An antibody Fv against gamma-glutamylaminecyclotransferase

The starting design was an antibody Fv that sat across loops, a helical stretch and a strand of gamma-glutamylaminecyclotransferase.

Target: MAHIFVYGTLKRGQPNHKVMLDHSHGLAAFRGRGCTVESFPLVIAGEHNIPWLLYLPGKGHCVTGEIYEVDEQMLRFLDDFEDCPSMYQRTALQVQVLEWEGDGDPGDSVQCFVYTTATYAPEWLFLPYHESYDSEGPHGLRYNPRENR

Starting design: VH: DVQLQESGPSLVKPSQTLSLTCSVTGDSITREEWSWIRKFPGNRLEYMGYVDYDDDTGYNPSLKSRISITRDTSKNQYYLDLNSVTTEDTATYYCANEDFRYWGQGTLVTVSA VL: DIVLTQSPATLSVTPGNSVSLSCRASQSINSFVHWYQQKSHESPRLLIKFASLRLSGIPSRFSGSGSGTDFTLSINSVETEDFGMYFCQQESRKLLTFGGGTKLEIK

Predicted structure:
């Protein structure tokens, strides 16, 4: 079992959340909410308005998201779903716990895997930096689902 | 502090439509799947179905021809309609959130002539 | 459909003793089973998800174990507030199903 932090389309109420609910992919159990301990740029980029967490520690914001506990099967599925290592890389980051629904006390922070990218177009650094992602947010950049491409 | 509350008639005649409302407070229904479950006399639980955050539904096949689950995000409510009821539909009806952590108090519906 | 068979149907216990409740699936459901408590006149309360993951606020005397077809809810040192019905539920398949329940009652 591993902790994964999701900040984009996999969150509850976001376009790909059903991926987390589909048990044919493996086990994913909601554990809480958090934000990254370090700041990172969260941008919406490309022709499909995809949320990206850029691996540039110290820039942008502490990004809010959700913490899930996943088994090895789900983790392998998510690596494929996120097209690792080409589009995203699975990175270990510290996540400050804002809400916790598991047993025990996780402490102030939990180490989570997070899908980030270290390879991005330089012009992405001039896009707006978000604290949290909502596909229907005021930015007007609605996510284009994979099934519509 | 998420709270769910069922409301609707406690008595329905056979062949009519049973219609229930689940009112949700403390969170927005736009973020999760929302389910209906019923408990028959004799303590048997049956999952009825869900409506999700983009209005997709999934129904128990035994009910699929009779059941409709819908929502109204402006009222933060979701609904159960069960058509052509019989006395075998007498049960306590519950609404529940996506991970079944929050349930309504339950409402007993009796189907009787 | 996946049938969940709970045993025993009724379990009488003196407070302070420990008990184990059984849930058996008609086919493998890996770890996709949840445990609920329901006291008289109350809604079901989720105790354990995914066979062994206890929720926040559930006393540590409750624990879950098993995988595949055989699952157990254990209660160490039963307290008076623990009496009531216990249900298992699977979500390995699209059609969610519940077990018939075990009534835990005072001896």
């Amino acid at each position: 079992m591993a902790h994964i932090f999701v900040y984009g389309t996999l969150k509850r109420g976001q376009p790909n959340h059903k991926v987390m609910l589909d048990h044919s992919h493996g086990l994913a159990a909601f554990r809480g909410r958090g934000c990254t301990v370090e700041s990172f740029p969260l941008v919406i980029a490309g022709e499909h308005n995809i949320p990206w967490l850029l691996y540039l520690p110290g820039k942008g914001h502490c990004v809010t998201g959700e913490i899930y506990e996943v088994d090895e099967q789900m983790l392998r599925f998510l690596d494929d779903f996120e097209d690792c290592p080409s589009m995203y890389q699975r990175t270990a980051l510290q996540v400050q716990v804002l809400e916790w629904e598991g047993d025990g006390d996780p402490g102030d922070s939990v180490q989570c895997f997070v899908y980030t990218t270290a390879t991005y177009a330089p012009e992405w650094l001039f896009l707006p930096y978000h604290e949290s992602y909502d596909s229907e947010g005021p930015h007007g950049l609605r996510y284009n689902p994979r099934e519509n491409r | 502090d998420v709270q769910l509350q069922e409301s609707g008639p406690s008595l329905v005649k056979p062949s009519q439509t049973l219609s229930l409302t689940c009112s949700v407070t403390g969170d927005s229904i736009t973020r999760e799947e929302w389910s209906w479950i019923r408990k028959f006399p004799g303590n048997r639980l049956e999952y009825m179905g869900y409506v999700d955050y983009d209005d997709d539904t999934g129904y128990n096949p035994s009910l699929k021809s009779r059941i409709s689950i819908t929502r109204d995000t402006s009222k933060n409510q979701y609904y159960l309609d069960l058509n052509s009821v019989t006395t075998e539909d007498t049960a306590t009806y519950y609404c529940a959130n996506e991970d079944f952590r929050y349930w309504g108090q339950g409402t007993l519906v009796t189907v009787s002539a | 459909d996946i049938v969940l068979t709970q045993s025993p149907a009724t379990l009488s216990v003196t407070p302070g003793n420990s008990v184990s409740l059984s849930c058996r699936a008609s086919q493998s459901i890996n770890s996709f089973v949840h445990w609920y408590q329901q006291k008289s006149h109350e809604s079901p309360r989720l105790l354990i998800k995914f066979a062994s993951l206890r929720l926040s606020g559930i006393p540590s005397r409750f624990s879950g174990s098993g995988s595949g077809t055989d699952f157990t809810l254990s209660i160490n040192s039963v307290e008076t507030e623990d009496f009531g019905m216990y249900f298992c539920q699977q979500e390995s398949r699209k059609l969610l199903t519940f077990g018939g329940g075990t009534k835990l009652e005072i001896k």

Residues are numbered sequentially along each chain, not by an antibody scheme. Heavy D52, D54 and D56 gathered around target K18, with heavy Y53 packed alongside. Light F32, F50 and E91 covered the region of target H23 and L27, while light R54 and S56 paired with the backbone of the target loop from E101 to D103. All structures and outcomes here were computed, and none was confirmed by experiment.

The first mutant was heavy D56N + light L53F + light E91F. The original residues had, respectively, formed a salt bridge with target K18, packed against target R31 and hydrogen-bonded to target H23. When binding was evaluated, the combination was predicted to hurt it badly, so the start remained the working design. No reliable pose emerged, and the blame could not be divided.

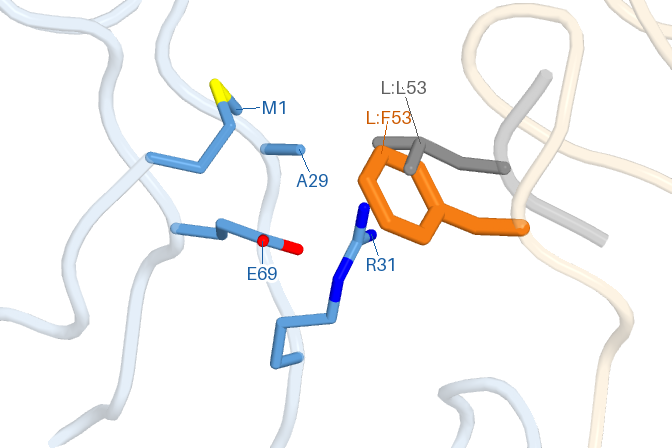
Light L53F is shown near target M1, A29, R31 and E69, with the old side chain gray, the new one orange and target residues blue. Each close-up shows one of several predicted models, with close polar atoms joined by dashes; the text follows the consensus of the predictions, so the two can differ.

Light S56D replaced a serine that lay against target E101 and shared a backbone hydrogen bond with it. In predicted binding, the advantage went to the working design by a wide margin. The aspartate kept the packing but lost the hydrogen bond, plausibly because it was repelled by the glutamate.

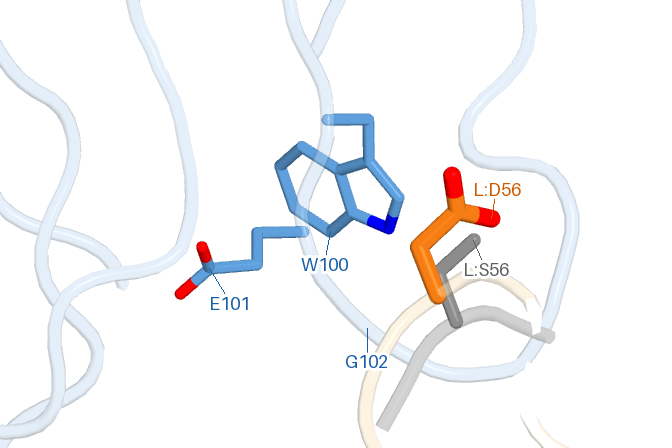
Light S56D is shown with target W100, E101 and G102.

Heavy E98L changed a glutamate that hydrogen-bonded to target H17 and rested on target L21. Introduced into this binder, it was a major predicted setback. The complex could not be placed with confidence, but leucine cannot make that side-chain hydrogen bond, which may explain the loss.

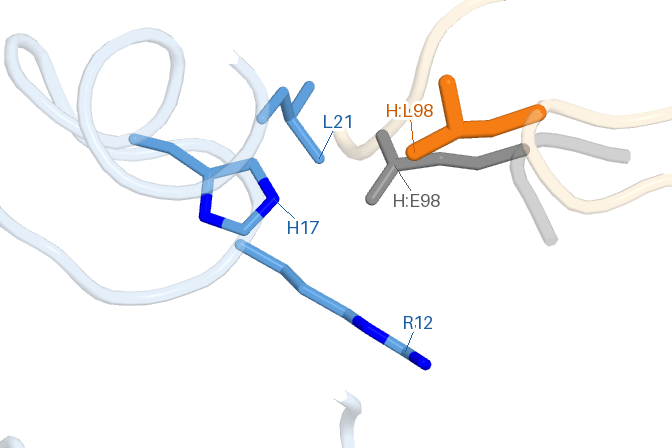
Heavy E98L is shown with target R12, H17 and L21.

Next came heavy E32D + heavy Y53L + light L55R. Heavy E32 had formed a salt bridge with target R12, heavy Y53 had covered target G13, H17 and K18, and light L55 had grazed target E101 to D103. Against the target, this form was predicted to perform worse than the working design. The aspartate kept the bridge and the arginine only brushed target G102. Heavy L53 packed on target G13 alone, so the missing ring was a possible cause.

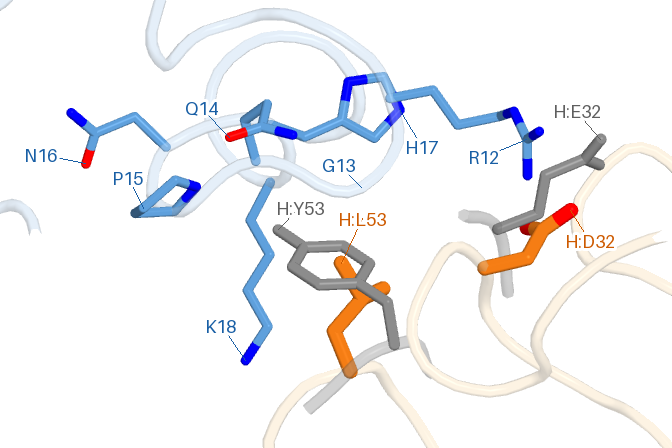
Heavy Y53L and E32D are shown with target R12 through K18.

Heavy E32D was then tried alone, shortening the partner of target R12. Were it adopted, the target would be held far more weakly, according to the prediction. The aspartate scarcely reached target R12, and heavy R31 lost its backbone bond to target G13. Reach probably mattered, although the preceding mutant showed that aspartate could make the bridge in another setting.

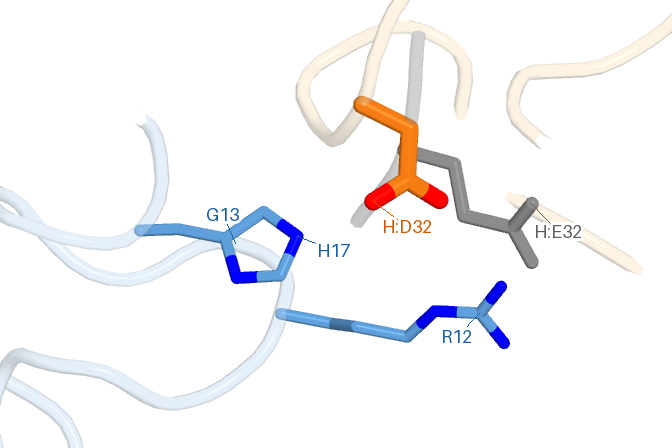
Heavy E32D is shown with target R12, G13 and H17.

Light E91R reversed the charge of a residue that engaged target H23 through packing and through backbone and side-chain hydrogen bonds. On evaluation, it severely hurt computed binding. There was no trustworthy pose to inspect, though a long, positive side chain may fit poorly beside that histidine.

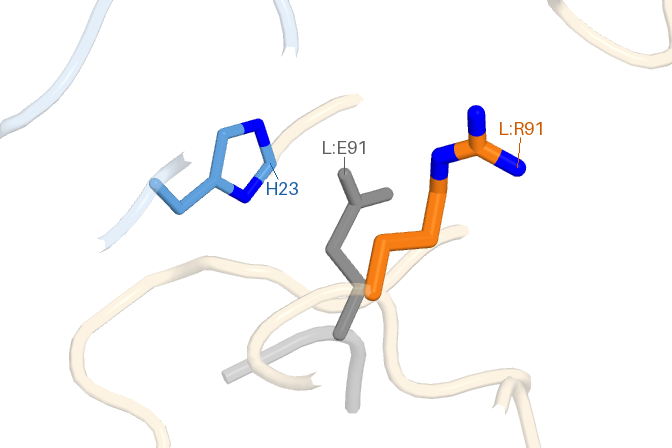
Light E91R is shown with target H23.

Heavy Y53F + light F50M + light L53F altered the tyrosine bonded to the backbone of target K18, the ring lying on target H23, L27 and A29, and the leucine against target R31. Compared for predicted binding, the working design came out far ahead. The pose was uncertain, so contacts offered no explanation.

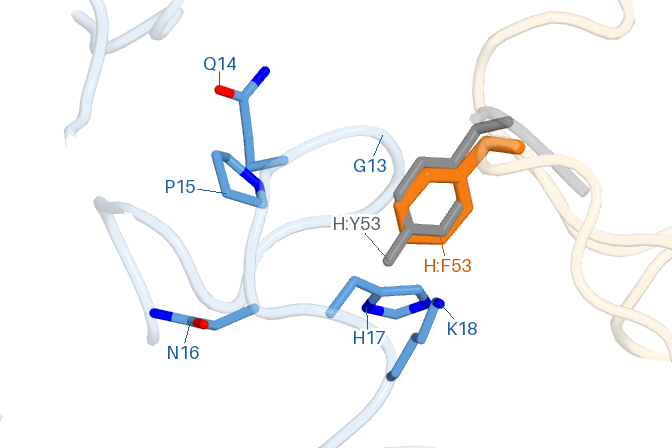
Heavy Y53F is shown with target G13 through K18.

Heavy Y53F + light F32Y + light E91L changed the same tyrosine, a ring over target H23, G26 and L27, and the glutamate at target H23. In this binder, the set was a setback for modelled binding. Light Y32 gained a hydrogen bond to the backbone of target G26, and light L91 kept only its backbone bond to target H23. Heavy F53 retained just the packing on target K18, suggesting that the hydroxyl had helped seat the ring, though this was not isolated.

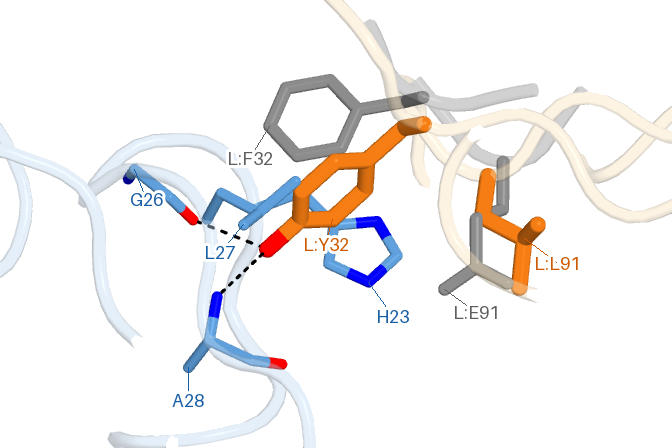
Light F32Y and E91L are shown with target H23, G26, L27 and A28.

Heavy R31F replaced an arginine that sat near the like charge of target R12 and bonded to target G13 backbone to backbone. This form was predicted to fare worse against the target than the working design. The phenylalanine kept that bond and packed on the glycine, but heavy E32 lost its salt bridge to target R12, which perhaps outweighed any relief from repulsion.

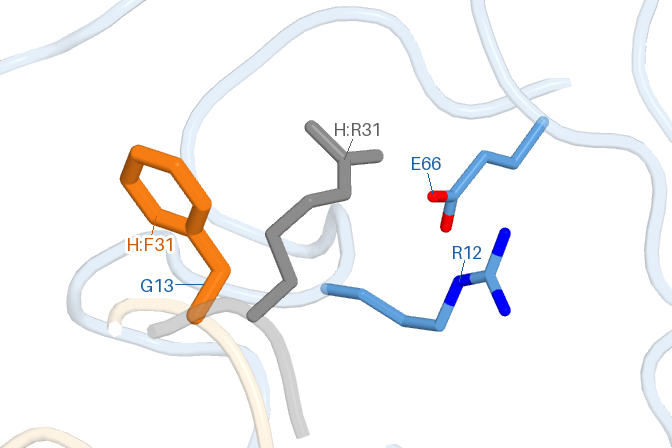
Heavy R31F is shown with target R12, G13 and E66.

Heavy Y53Q + light F32N put amides in place of the rings over target G13, H17 and K18 and over target H23, G26 and L27. With these adopted, the expected hold on the target would be weaker. The glutamine merely skimmed target Q14 and P15, the asparagine packed only on target L27, and the bridge to target R12 disappeared. Reduced packing around the heavy-chain site may have contributed.

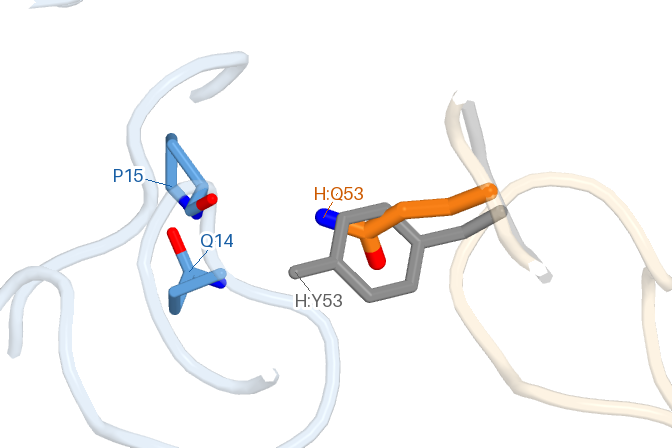
Heavy Y53Q is shown with target Q14 and P15, the old binder laid onto the new pose.

Heavy R31Q + heavy D52S + light L53Y changed the partners of target G13, K18 and R31, respectively. Evaluated together, they hurt predicted binding. The glutamine kept its backbone bond and the tyrosine added a hydrogen bond to target R31, but the serine gave up the salt bridge to target K18, and light S56 came away from target E101. Either loss could have been responsible.

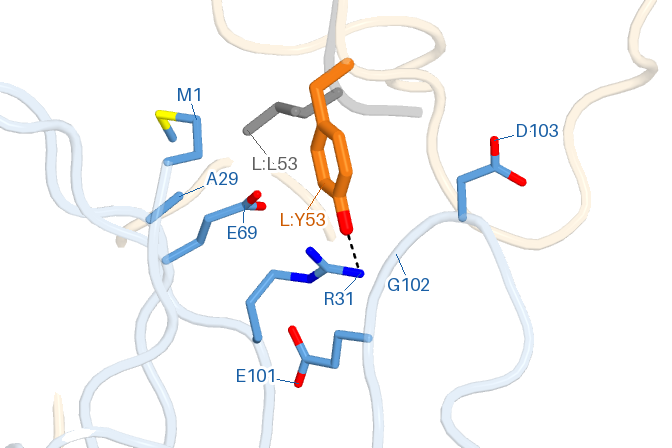
Light L53Y is shown with target A29, R31, E69 and E101 through D103.

Light R54K exchanged an arginine that held target D103 by a backbone hydrogen bond, packing and a salt bridge. Against the working design, the predicted advantage went to the mutant, which took its place. The lysine kept the backbone bond and packing but made no salt bridge in this model, and light L53 left target R31. The contacts did not explain the gain.

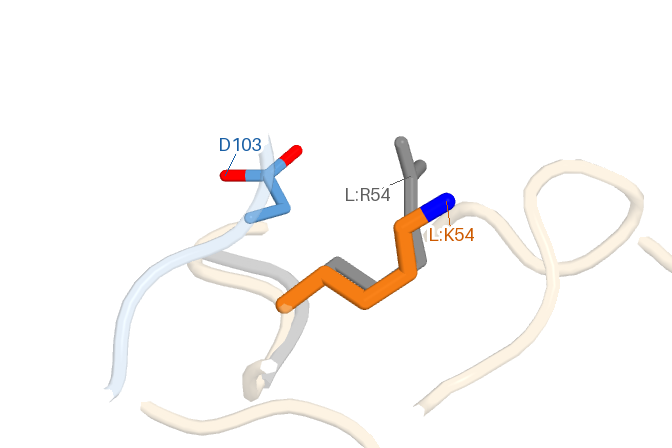
Light R54K is shown with target D103.

On that background came light S56V + light E91L + light S92L. Light S56 had bonded to target E101 and light E91 to target H23, while light S92 had no steady partner. Introduced together, they improved predicted binding and were carried forward. The valine preserved the serine's contacts, light L91 kept only the backbone bond, and light L92 grazed target H23. Light F50 eased off that histidine, and light K49 was no longer close to the like charge of target R31. Less repulsion may have helped, but no single mutation could be credited.

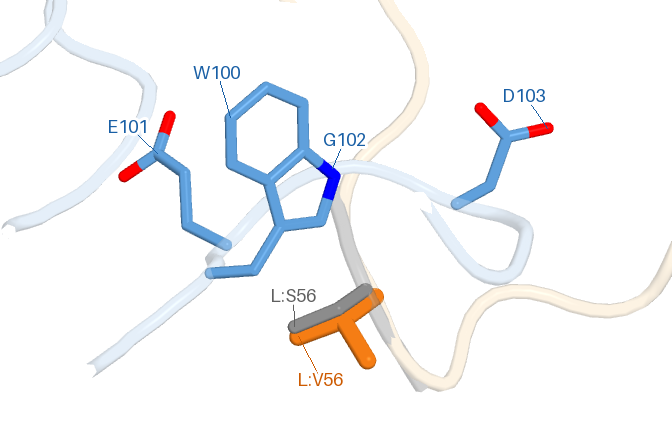
Light S56V is shown with target W100 through D103.

Light S31K + light F32A changed a serine that hardly reached target L27 and a ring then resting on target H23 and L27. This form was predicted to perform better than the working design and replaced it. The lysine packed on target L27 as the alanine withdrew, light N30 gained a hydrogen bond to target D71, and light L91 lost its bond to target H23. Removing the ring may have let the loop settle differently, although neither mutation was tried alone.

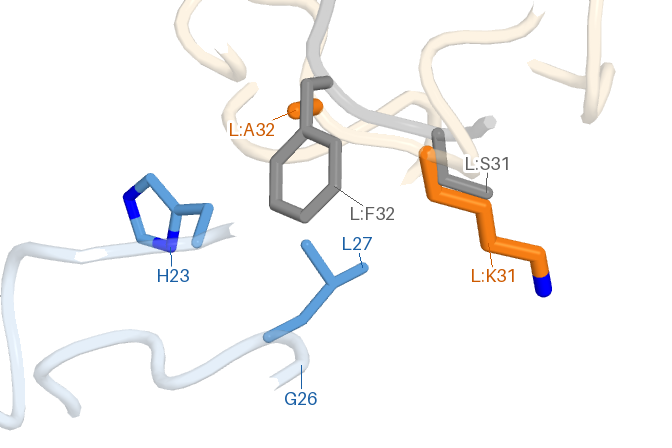
Light F32A and S31K are shown with target H23, G26 and L27.

Light A32E + light F50I + light L91I changed the ring on target H23, L27 and A29, along with the alanine and leucine that grazed target L27 and H23. If these were adopted, the predicted grip would be much weaker. Light E32 and I91 both hydrogen-bonded to target H23, but light I50 packed on target A29 alone. The new bonds may not have repaid the loss of the broad aromatic face.

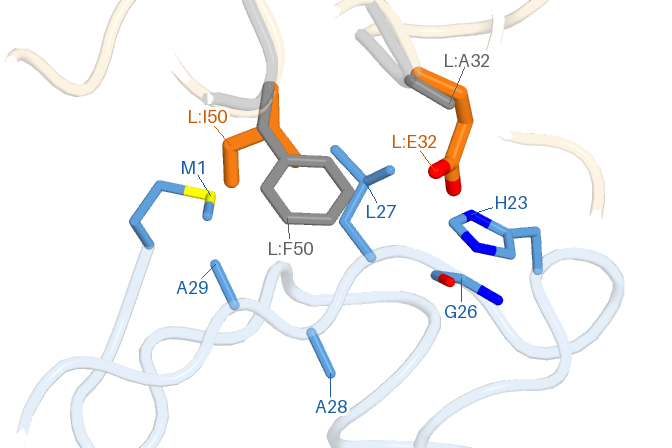
Light F50I and A32E are shown with target H23 and G26 through A29.

The best design overall therefore carried S31K + F32A + R54K + S56V + E91L + S92L, all on the light chain. Its predicted binding was far better than that of the start, and its interface was confidently modelled. In it, light K54 did form a salt bridge with target D103, and light L92 packed against target H23.

Final design: VH: DVQLQESGPSLVKPSQTLSLTCSVTGDSITREEWSWIRKFPGNRLEYMGYVDYDDDTGYNPSLKSRISITRDTSKNQYYLDLNSVTTEDTATYYCANEDFRYWGQGTLVTVSA VL: DIVLTQSPATLSVTPGNSVSLSCRASQSINKAVHWYQQKSHESPRLLIKFASLKLVGIPSRFSGSGSGTDFTLSINSVETEDFGMYFCQQLLRKLLTFGGGTKLEIK

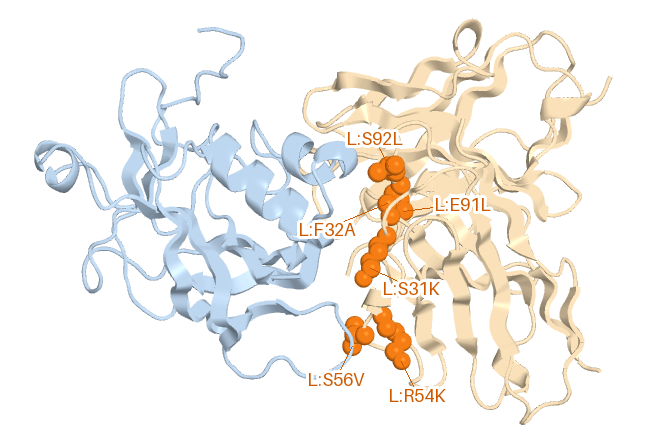
The whole final complex is shown with the target pale blue, the binder pale orange and the side chains that differ from the start as orange spheres.

On the heavy chain, the predictions favored keeping acids at 52, 54 and 56 around target K18, tyrosine at 53 beside them, and glutamates at 32 and 98 for target R12 and H17. On the light chain, they favored phenylalanine at 50 over target H23, L27 and A29, and backbone pairing with target D103 and E101 through lysine at 54 and an uncharged residue at 56. Light V56, L91 and L92 were favored as a group, as were light K31 and A32, and the case for heavy Y53 and light F50 also rested on combined mutations. The clearest things to avoid were aspartate at light 56, arginine at light 91, leucine at heavy 98, a shorter acid at heavy 32 and, less severely, phenylalanine at heavy 31. New hydrogen bonds were not enough to improve predicted binding in mutants that also gave up contacts at heavy 52, heavy 53 or light 50.